A binder for the ribonuclease P protein component from the Terrabacteria group faced a mixed chemical problem. The site combined an exposed strand edge, whose backbone offered hydrogen bonds, with nonpolar and aromatic side chains set among many lysines and arginines. Covering it meant burying the oily groups without leaving the polar ones stranded.

Target sequence: MKKQYRVKKSEEIEKIIKEKNYKSNPYLTLYKRNNTETGHFRYAISVGKKIGNAVERNRIKRLITAVIDNLSIDLDSSTDVFIIARVQIKELSYDELKKQLEYLFRKQKLIKGEKNG

Starting binder sequence: MSKDFFLIDFDDDVDVDWDEIEELLDRLDKIQKNGSDDEEEIDKIHDRLLKLVKKEAEAQDKKEE

Folding the sequences together gives this model.
Amino acid sequence: MKKQYRVKKSEEIEKIIKEKNYKSNPYLTLYKRNNTETGHFRYAISVGKKIGNAVERNRIKRLITAVIDNLSIDLDSSTDVFIIARVQIKELSYDELKKQLEYLFRKQKLIKGEKNG
Amino acid sequence: MSKDFFLIDFDDDVDVDWDEIEELLDRLDKIQKNGSDDEEEIDKIHDRLLKLVKKEAEAQDKKEE
Repeated sequence: MKKQYRVKKSEEIEKIIKEKNYKSNPYLTLYKRNNTETGHFRYAISVGKKIGNAVERNRIKRLITAVIDNLSIDLDSSTDVFIIARVQIKELSYDELKKQLEYLFRKQKLIKGEKNG
Repeated sequence: MSKDFFLIDFDDDVDVDWDEIEELLDRLDKIQKNGSDDEEEIDKIHDRLLKLVKKEAEAQDKKEE
């Protein structure tokens, strides 16, 4: 993660959650906020300590980051997203996690390559 | 293309009640699954969730200064 564009996480996450614009399933909860000030897609991931030890939590973070990196060229540059990984996510393979995360991204209309009309 | 990414790692050293976070998130999932439009319940859940998540995010802000 680059530090040169650091934003206070608490203030930004508060703005995202206050929108109450969420989509969820048993594995993930995903909040969306429109944000035209930055000119690029931003996201934050929270991995709860009940998922496991540091190794297991880092695995989940790496999987989520990898899915987002694969989508990154297609993501809407005017959006902030907050992703909460739930305890059941540890049961998922990469392919299963990818499907669940991409589903929520589509439900939140985060992928700019998709037509709405 | 360069993107800003923010990672919040809920460290064991920060006293955040993750059991309560999971309970709140389960309630939100049930509301969404049932198609309920219980705005008062959704607001209560988010008021509490904000306090819990913000506490962790503020702790991370201090560590990364």

The starting binder laid a short strand along target Y43 and I45, its first helix near target Y22 and R86, and its second against the target helix bearing S10, E14 and I17. Each trial made one or two swaps in the best design so far, the incumbent, and was compared with it. All structures and binding effects described here were computed estimates, which experiments would have to confirm.

## Trial 1: Positions 4 and 50

D4→P + L50→A was likely an improvement, and became the incumbent. In the binder's opening loop, D4 had rested on target H40 and R42, whereas proline met target Y43 and I45. Binder F5 took over from F6 the backbone hydrogen bond to target Y43. In the second helix, alanine kept target I17 and K18 but gave up E14. A stiffer loop or reduced crowding could have helped, but the swaps were not separated.

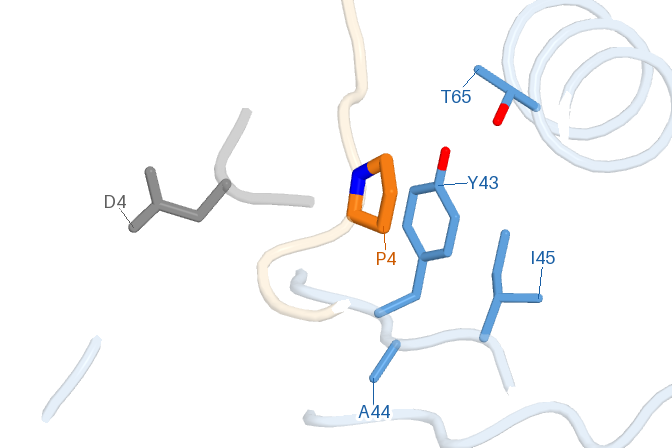
D4→P near target Y43, A44, I45 and T65, with the old binder laid onto the new pose (old side chain gray, new orange, target residues blue). In every panel, a dashed line is a polar contact in that particular model; the discussion ignores those that don't recur across predictions.

## Trial 2: Position 5

In the computational screen, F5→P was predicted to weaken binding. Binder F5 had contacted target I13, R42, Y43 and A44 while pairing with the Y43 backbone. Proline lay against target F41, Y43, I68 and L75 in a shifted pose, and the pairing reverted to binder F6. Losing both the aromatic ring and the amide hydrogen plausibly disturbed the strand's alignment.

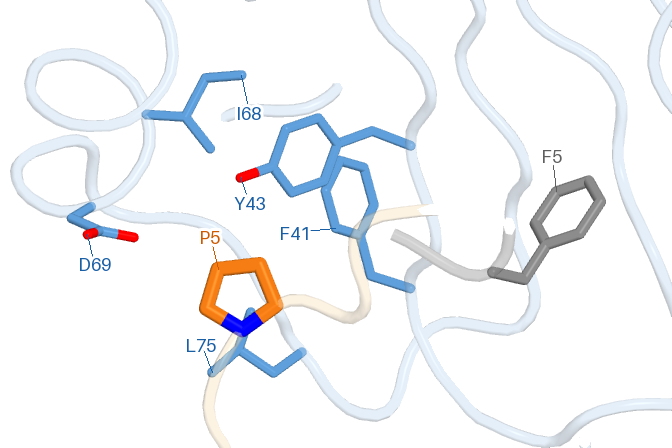
F5→P among target F41, Y43, I68 and L75, with the old binder overlaid on the new pose.

## Trial 3: Positions 46 and 64

H46→D + E64→W left a binder predicted to be weaker. In the second helix, aspartate retained histidine's hydrogen bond to target Y31 and its contact with K20, but exchanged target Y22 for I17. Tryptophan only grazed target R6, much as E64 had grazed K9. The histidine ring may have suited the two tyrosines better, although a large, mostly unpartnered tryptophan could also have been costly.

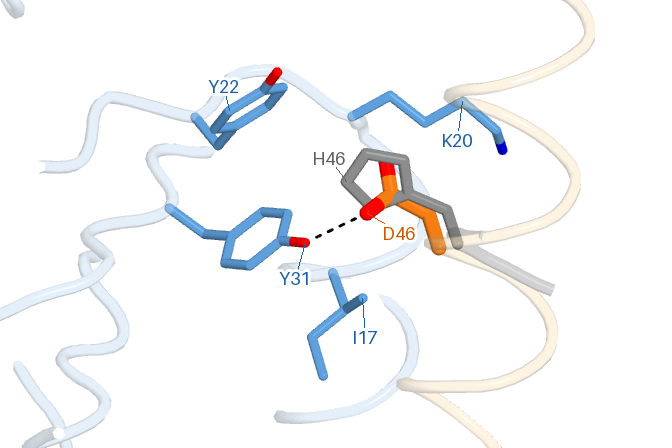
H46→D beside target I17, K20, Y22 and Y31.

## Trial 4: Positions 5 and 28

The model estimated that F5→P + L28→Y greatly diminished binding. The pose moved, and proline traded the phenylalanine's packing for target H40, though backbone pairing with Y43 survived. In the first helix, tyrosine still touched and hydrogen-bonded to target Y22, but the bond from the L28 backbone was gone. The drop exceeded that for F5→P alone, suggesting an added penalty from tyrosine.

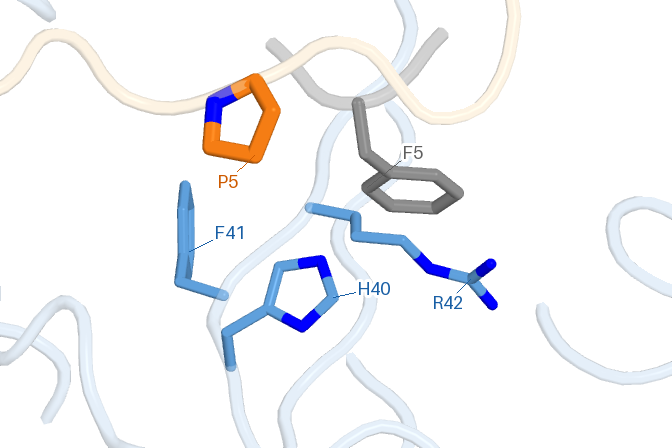
F5→P near target H40, F41 and R42, with the old binder overlaid on the new pose.

## Trial 5: Positions 5 and 65

For F5→D + E65→F, the predicted direction of binding was downward. Aspartate touched only target H40 and lacked the backbone bond to Y43, and in the altered pose binder F6 left target K9 and I13. The terminal phenylalanine found no lasting partner, where glutamate had brushed target K8. A small carboxylate was probably a poor substitute for the ring at position 5, though its effect was not isolated.

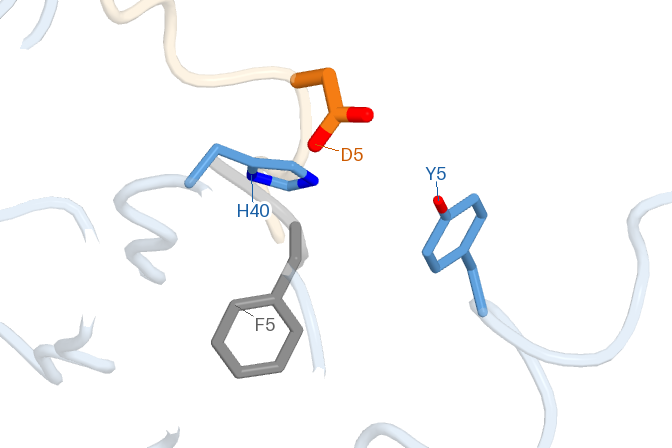
F5→D near target Y5 and H40, with the old binder overlaid on the new pose.

## Trial 6: Positions 6 and 9

F6→G + D9→E was likely a setback. In the binder's strand, F6 had lain against target K9 and I13 and paired with the I45 backbone; glycine kept none of this, and the pose shifted. Glutamate still touched target K61 but lacked aspartate's salt bridges to R57 and K61. Either a floppier strand or a misplaced charge could have explained the decline.

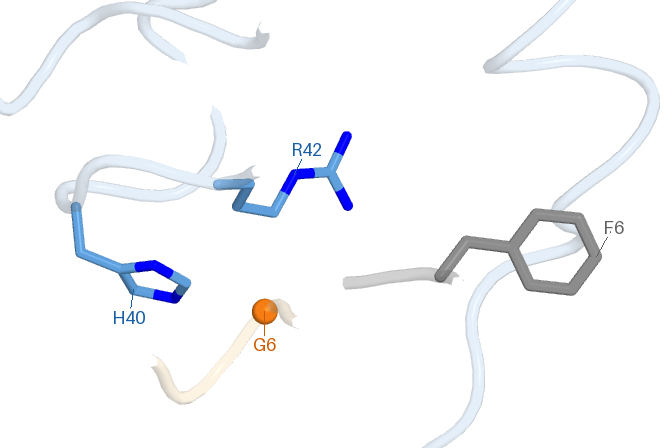
F6→G near target H40 and R42, with the old binder overlaid on the new pose.

## Trial 7: Position 58

In the screen, E58→Q was predicted to leave binding about unchanged, and the incumbent stayed. Both glutamate and its neutral amide counterpart reached from the second helix to target S10, so this contact apparently had little need of a negative charge.

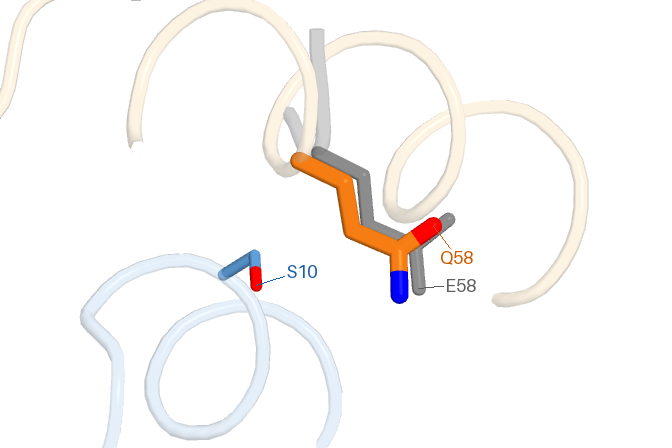
E58→Q beside target S10.

## Trial 8: Position 57

A57→P left the design a weaker binder in the prediction. Alanine had sat against target S10, whereas proline held no consistent contact. The pose changed, with binder P4 losing target Y43 and I45, and binder F5 losing target I13. Proline cannot donate a helical hydrogen bond, so a distortion of the second helix may have spread across the interface.

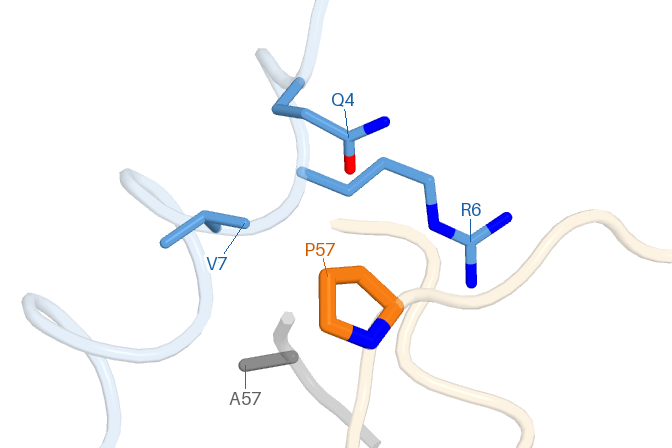
A57→P with target Q4, R6 and V7, the old binder overlaid on the new pose.

## Trial 9: Positions 5 and 54

The model estimated that F5→K + K54→L diminished binding. Lysine at position 5 bonded through its backbone to target F41 and Y43 but leaned only on H40, and in the shifted pose binder F6 no longer paired with target I45. In the second helix, leucine touched target S10 and E14 but could not preserve the salt bridge to E14. Both losses were plausible causes.

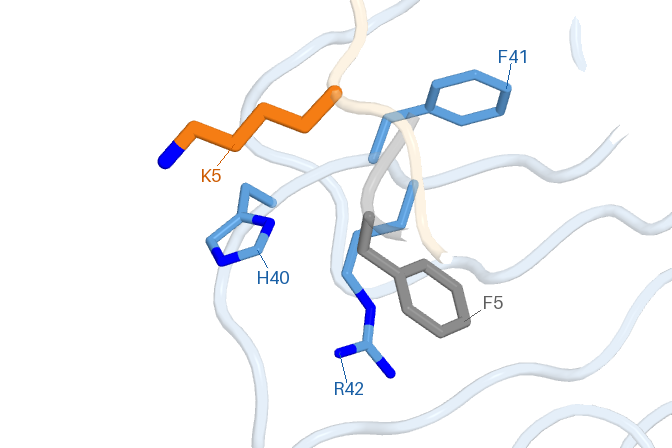
F5→K near target H40, F41 and R42, with the old binder overlaid on the new pose.

## Trial 10: Position 10

For F10→Q, predicted binding moved in neither direction, and the swap was not kept. In the loop after the binder's strand, phenylalanine had rested on target K49; glutamine only skimmed K49 and R57, while binder D9 gained contact with target V47. The ring seemed either to contribute little or to be readily compensated.

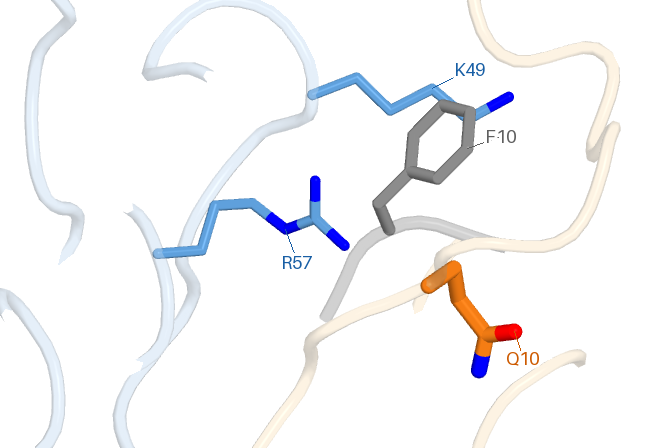
F10→Q near target K49 and R57.

## Trial 11: Positions 28 and 57

L28→S + A57→L was likely a major setback. Serine remained against target Y22 but lost the backbone hydrogen bond to it. Leucine at position 57 reached beyond target S10 to I13, while binder F5 lost target I13 and its pairing with Y43. Serine may have covered the tyrosine poorly, and leucine may have crowded the opening loop; their shares were unresolved.

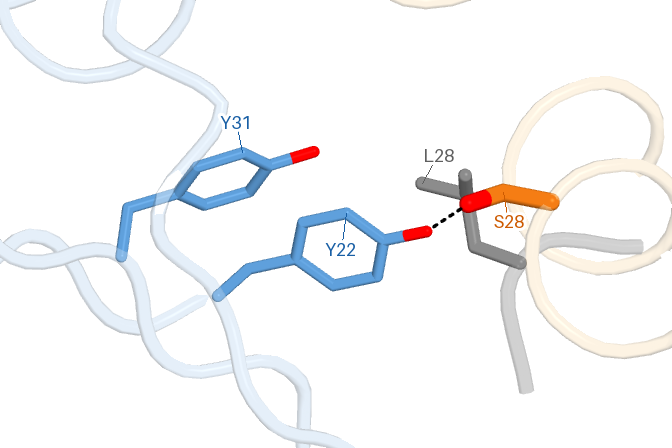
L28→S beside target Y22 and Y31.

## Trial 12: Positions 28 and 47

In the screen, L28→K + D47→E was predicted to weaken binding. Lysine touched target Y22 and hydrogen-bonded to T29, but lacked leucine's backbone bond to Y22. In the second helix, the longer glutamate lost the salt bridge to target K18, and elsewhere binder E22 parted from target V87. The new polar contacts apparently did not repay these losses.

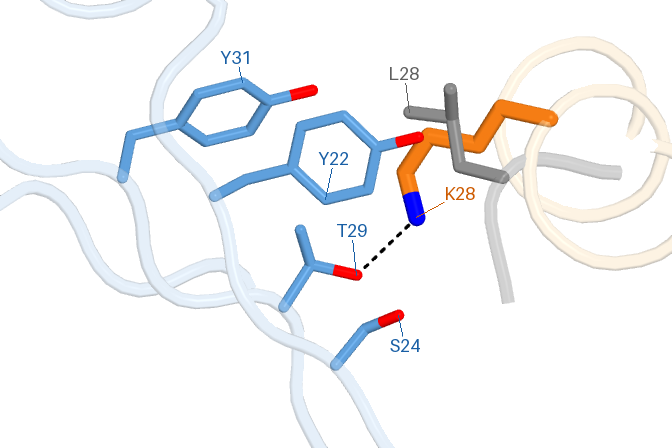
L28→K among target Y22, S24, T29 and Y31.

## Trial 13: Positions 7 and 8

L7→K + I8→L left a binder expected to be weaker. In the strand, L7 had lain on target I45 and K61, whereas lysine scarcely reached K9 and T65. Binder I8 had contacted target I13, S46 and F82 and paired with the I45 and V47 backbones; leucine kept only I13. Positive charge near target lysines and the loss of a strand-favoring β-branched residue could each have loosened the pairing.

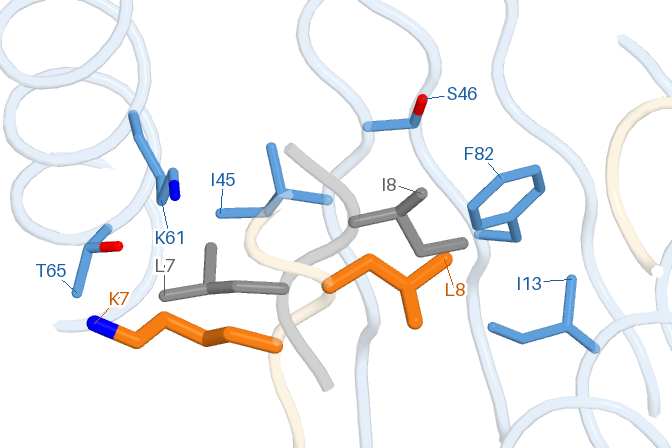
L7→K + I8→L among target I13, I45, S46, K61, T65 and F82.

## Trial 14: Positions 28 and 32

The model estimated that L28→E + Q32→L sharply diminished binding. Glutamate stayed against target Y22 without the backbone hydrogen bond. One helical turn along, Q32 had contacted target Y22 and K23 and bonded to the S24 backbone, while leucine merely brushed Y22. The pair seemed to invert the local chemistry, putting charge against a ring and hydrocarbon where a hydrogen bond had been.

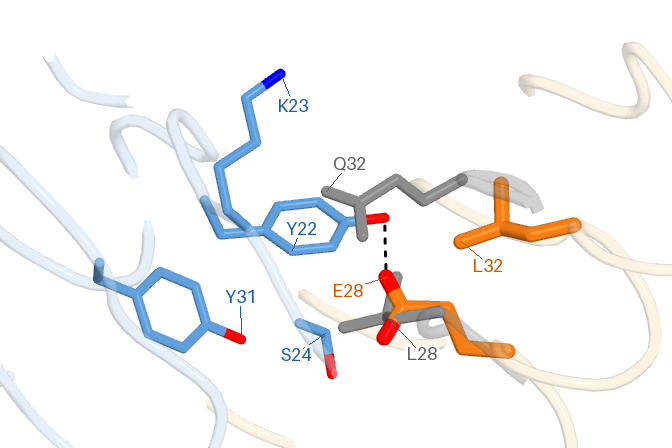
L28→E + Q32→L near target Y22, K23, S24 and Y31.

## Trial 15: Position 6

For F6→E, computed binding went down. Glutamate made only a glancing contact with target Y43, forfeiting the packing against K9 and I13 and the backbone bond to I45. Neighboring binder residues P4, F5 and I8 also lost contacts. Consistent with the earlier glycine variant, a large nonpolar side chain here appeared to help seat the strand.

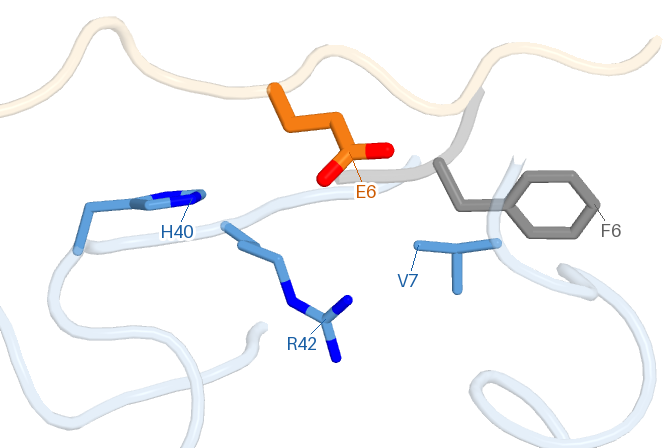
F6→E near target V7, H40 and R42, with the old binder overlaid on the new pose.

## Trial 16: Position 19

D19→E was likely a wash, and was not carried forward. Early in the first helix, either acid formed a salt bridge with target K50, and glutamate added some packing against it. The flexible lysine presumably accommodated both lengths.

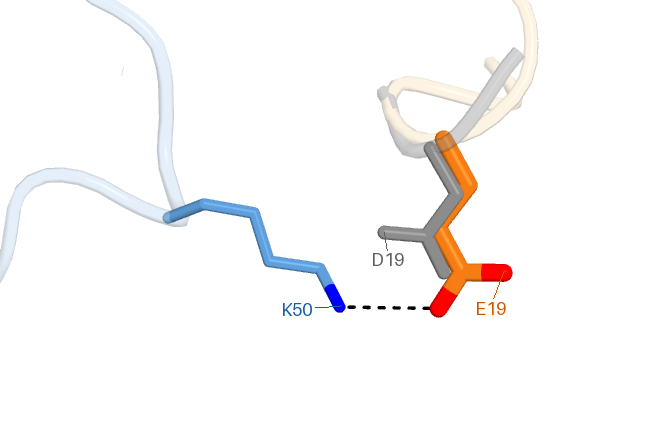
D19→E beside target K50.

## Trial 17: Position 28

In the screen, L28→Y alone was predicted to weaken binding greatly. Tyrosine contacted target Y22 and S24 but lacked the backbone bond to Y22. Binder L25 lost target I84, binder Q32 lost target K23, and binder H46 lost its hydrogen bond to target Y31. This isolated a large penalty at position 28. Since the serine, lysine and glutamate variants had also fared poorly, albeit in pairs, leucine's particular size and nonpolar shape probably mattered.

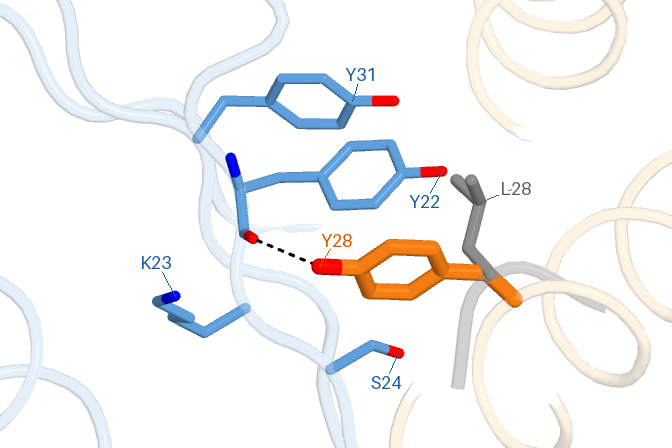
L28→Y among target Y22, K23, S24 and Y31.

## Trial 18: Position 64

E64→D left a binder predicted to be stronger, and became the incumbent. At the end of the second helix, glutamate had hardly touched target K9, and the shorter aspartate had no persistent partner. Binder F5 also lost target I13. The contacts did not explain the gain.

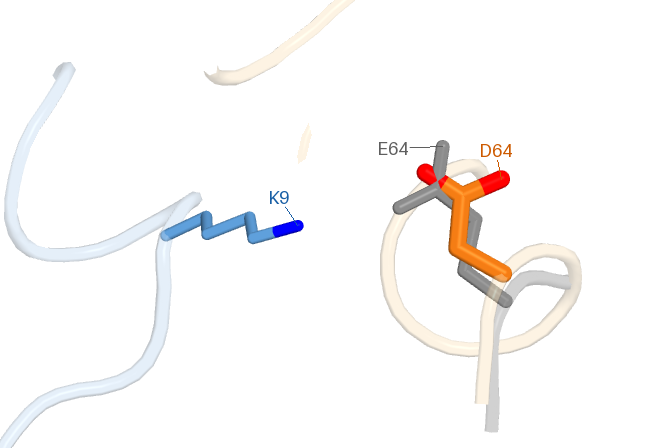
E64→D with target K9.

## Trial 19: Positions 29 and 50

The model estimated that D29→E + A50→L diminished binding. In the first helix, glutamate added contact with target P26 and a salt bridge to R86, but lost aspartate's hydrogen bond to target S24. The restored leucine again reached target E14 as well as I17 and K18. The result fitted a preference for alanine at position 50, as the first trial had, but the lost hydrogen bond was an equally possible cause.

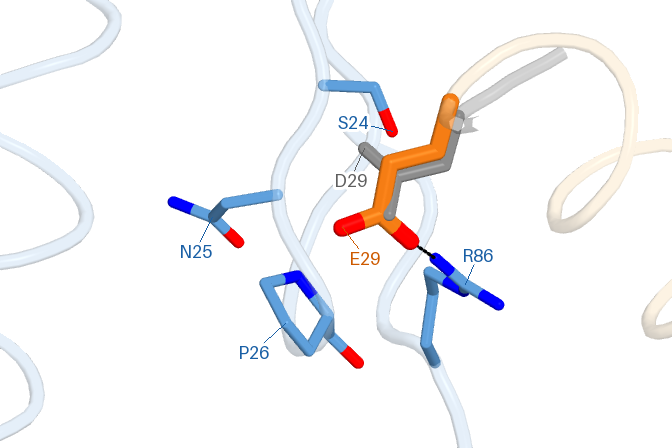
D29→E near target S24, N25, P26 and R86.

## The resulting design

The best design carried D4→P + L50→A + E64→D. It was predicted to bind far better than the start, and its interface was modelled with confidence.

Final binder sequence: MSKPFFLIDFDDDVDVDWDEIEELLDRLDKIQKNGSDDEEEIDKIHDRLAKLVKKEAEAQDKKDE

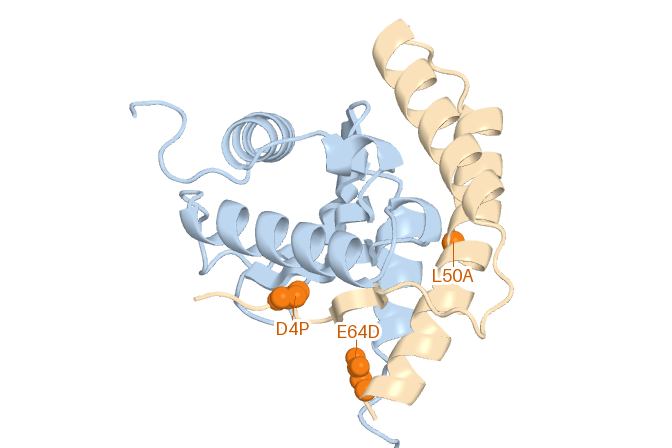
The whole final complex, with the target pale blue, the binder pale orange and side chains that differ from the start as orange spheres.

The predictions favored a binder whose residues 5 to 10 paired with the backbone of target Y43, I45 and V47. That segment did best with P4 leading into aromatic F5 and F6, nonpolar L7, β-branched I8, and a short acid at position 9 facing target R57 and K61.

A second anchor surrounded target Y22 and Y31. There the predictions favored leucine at binder position 28, supported by the hydrogen-bonding side chains of D29, Q32 and H46. Alanines at binder positions 50 and 57 suited the approach to the target helix, alongside salt bridges from binder D47 to target K18 and binder K54 to target E14. Of these preferences, only those at positions 5, 6, 28 and 57 were tested by single swaps. Aspartate was favored at position 64 for no evident structural reason, while positions 10, 19 and 58 tolerated the one alternative each received.

The predictions argued against removing the rings at binder positions 5 and 6, placing proline at position 57 within the helix, and, above all, replacing L28 with a bulky aromatic, small polar or charged side chain.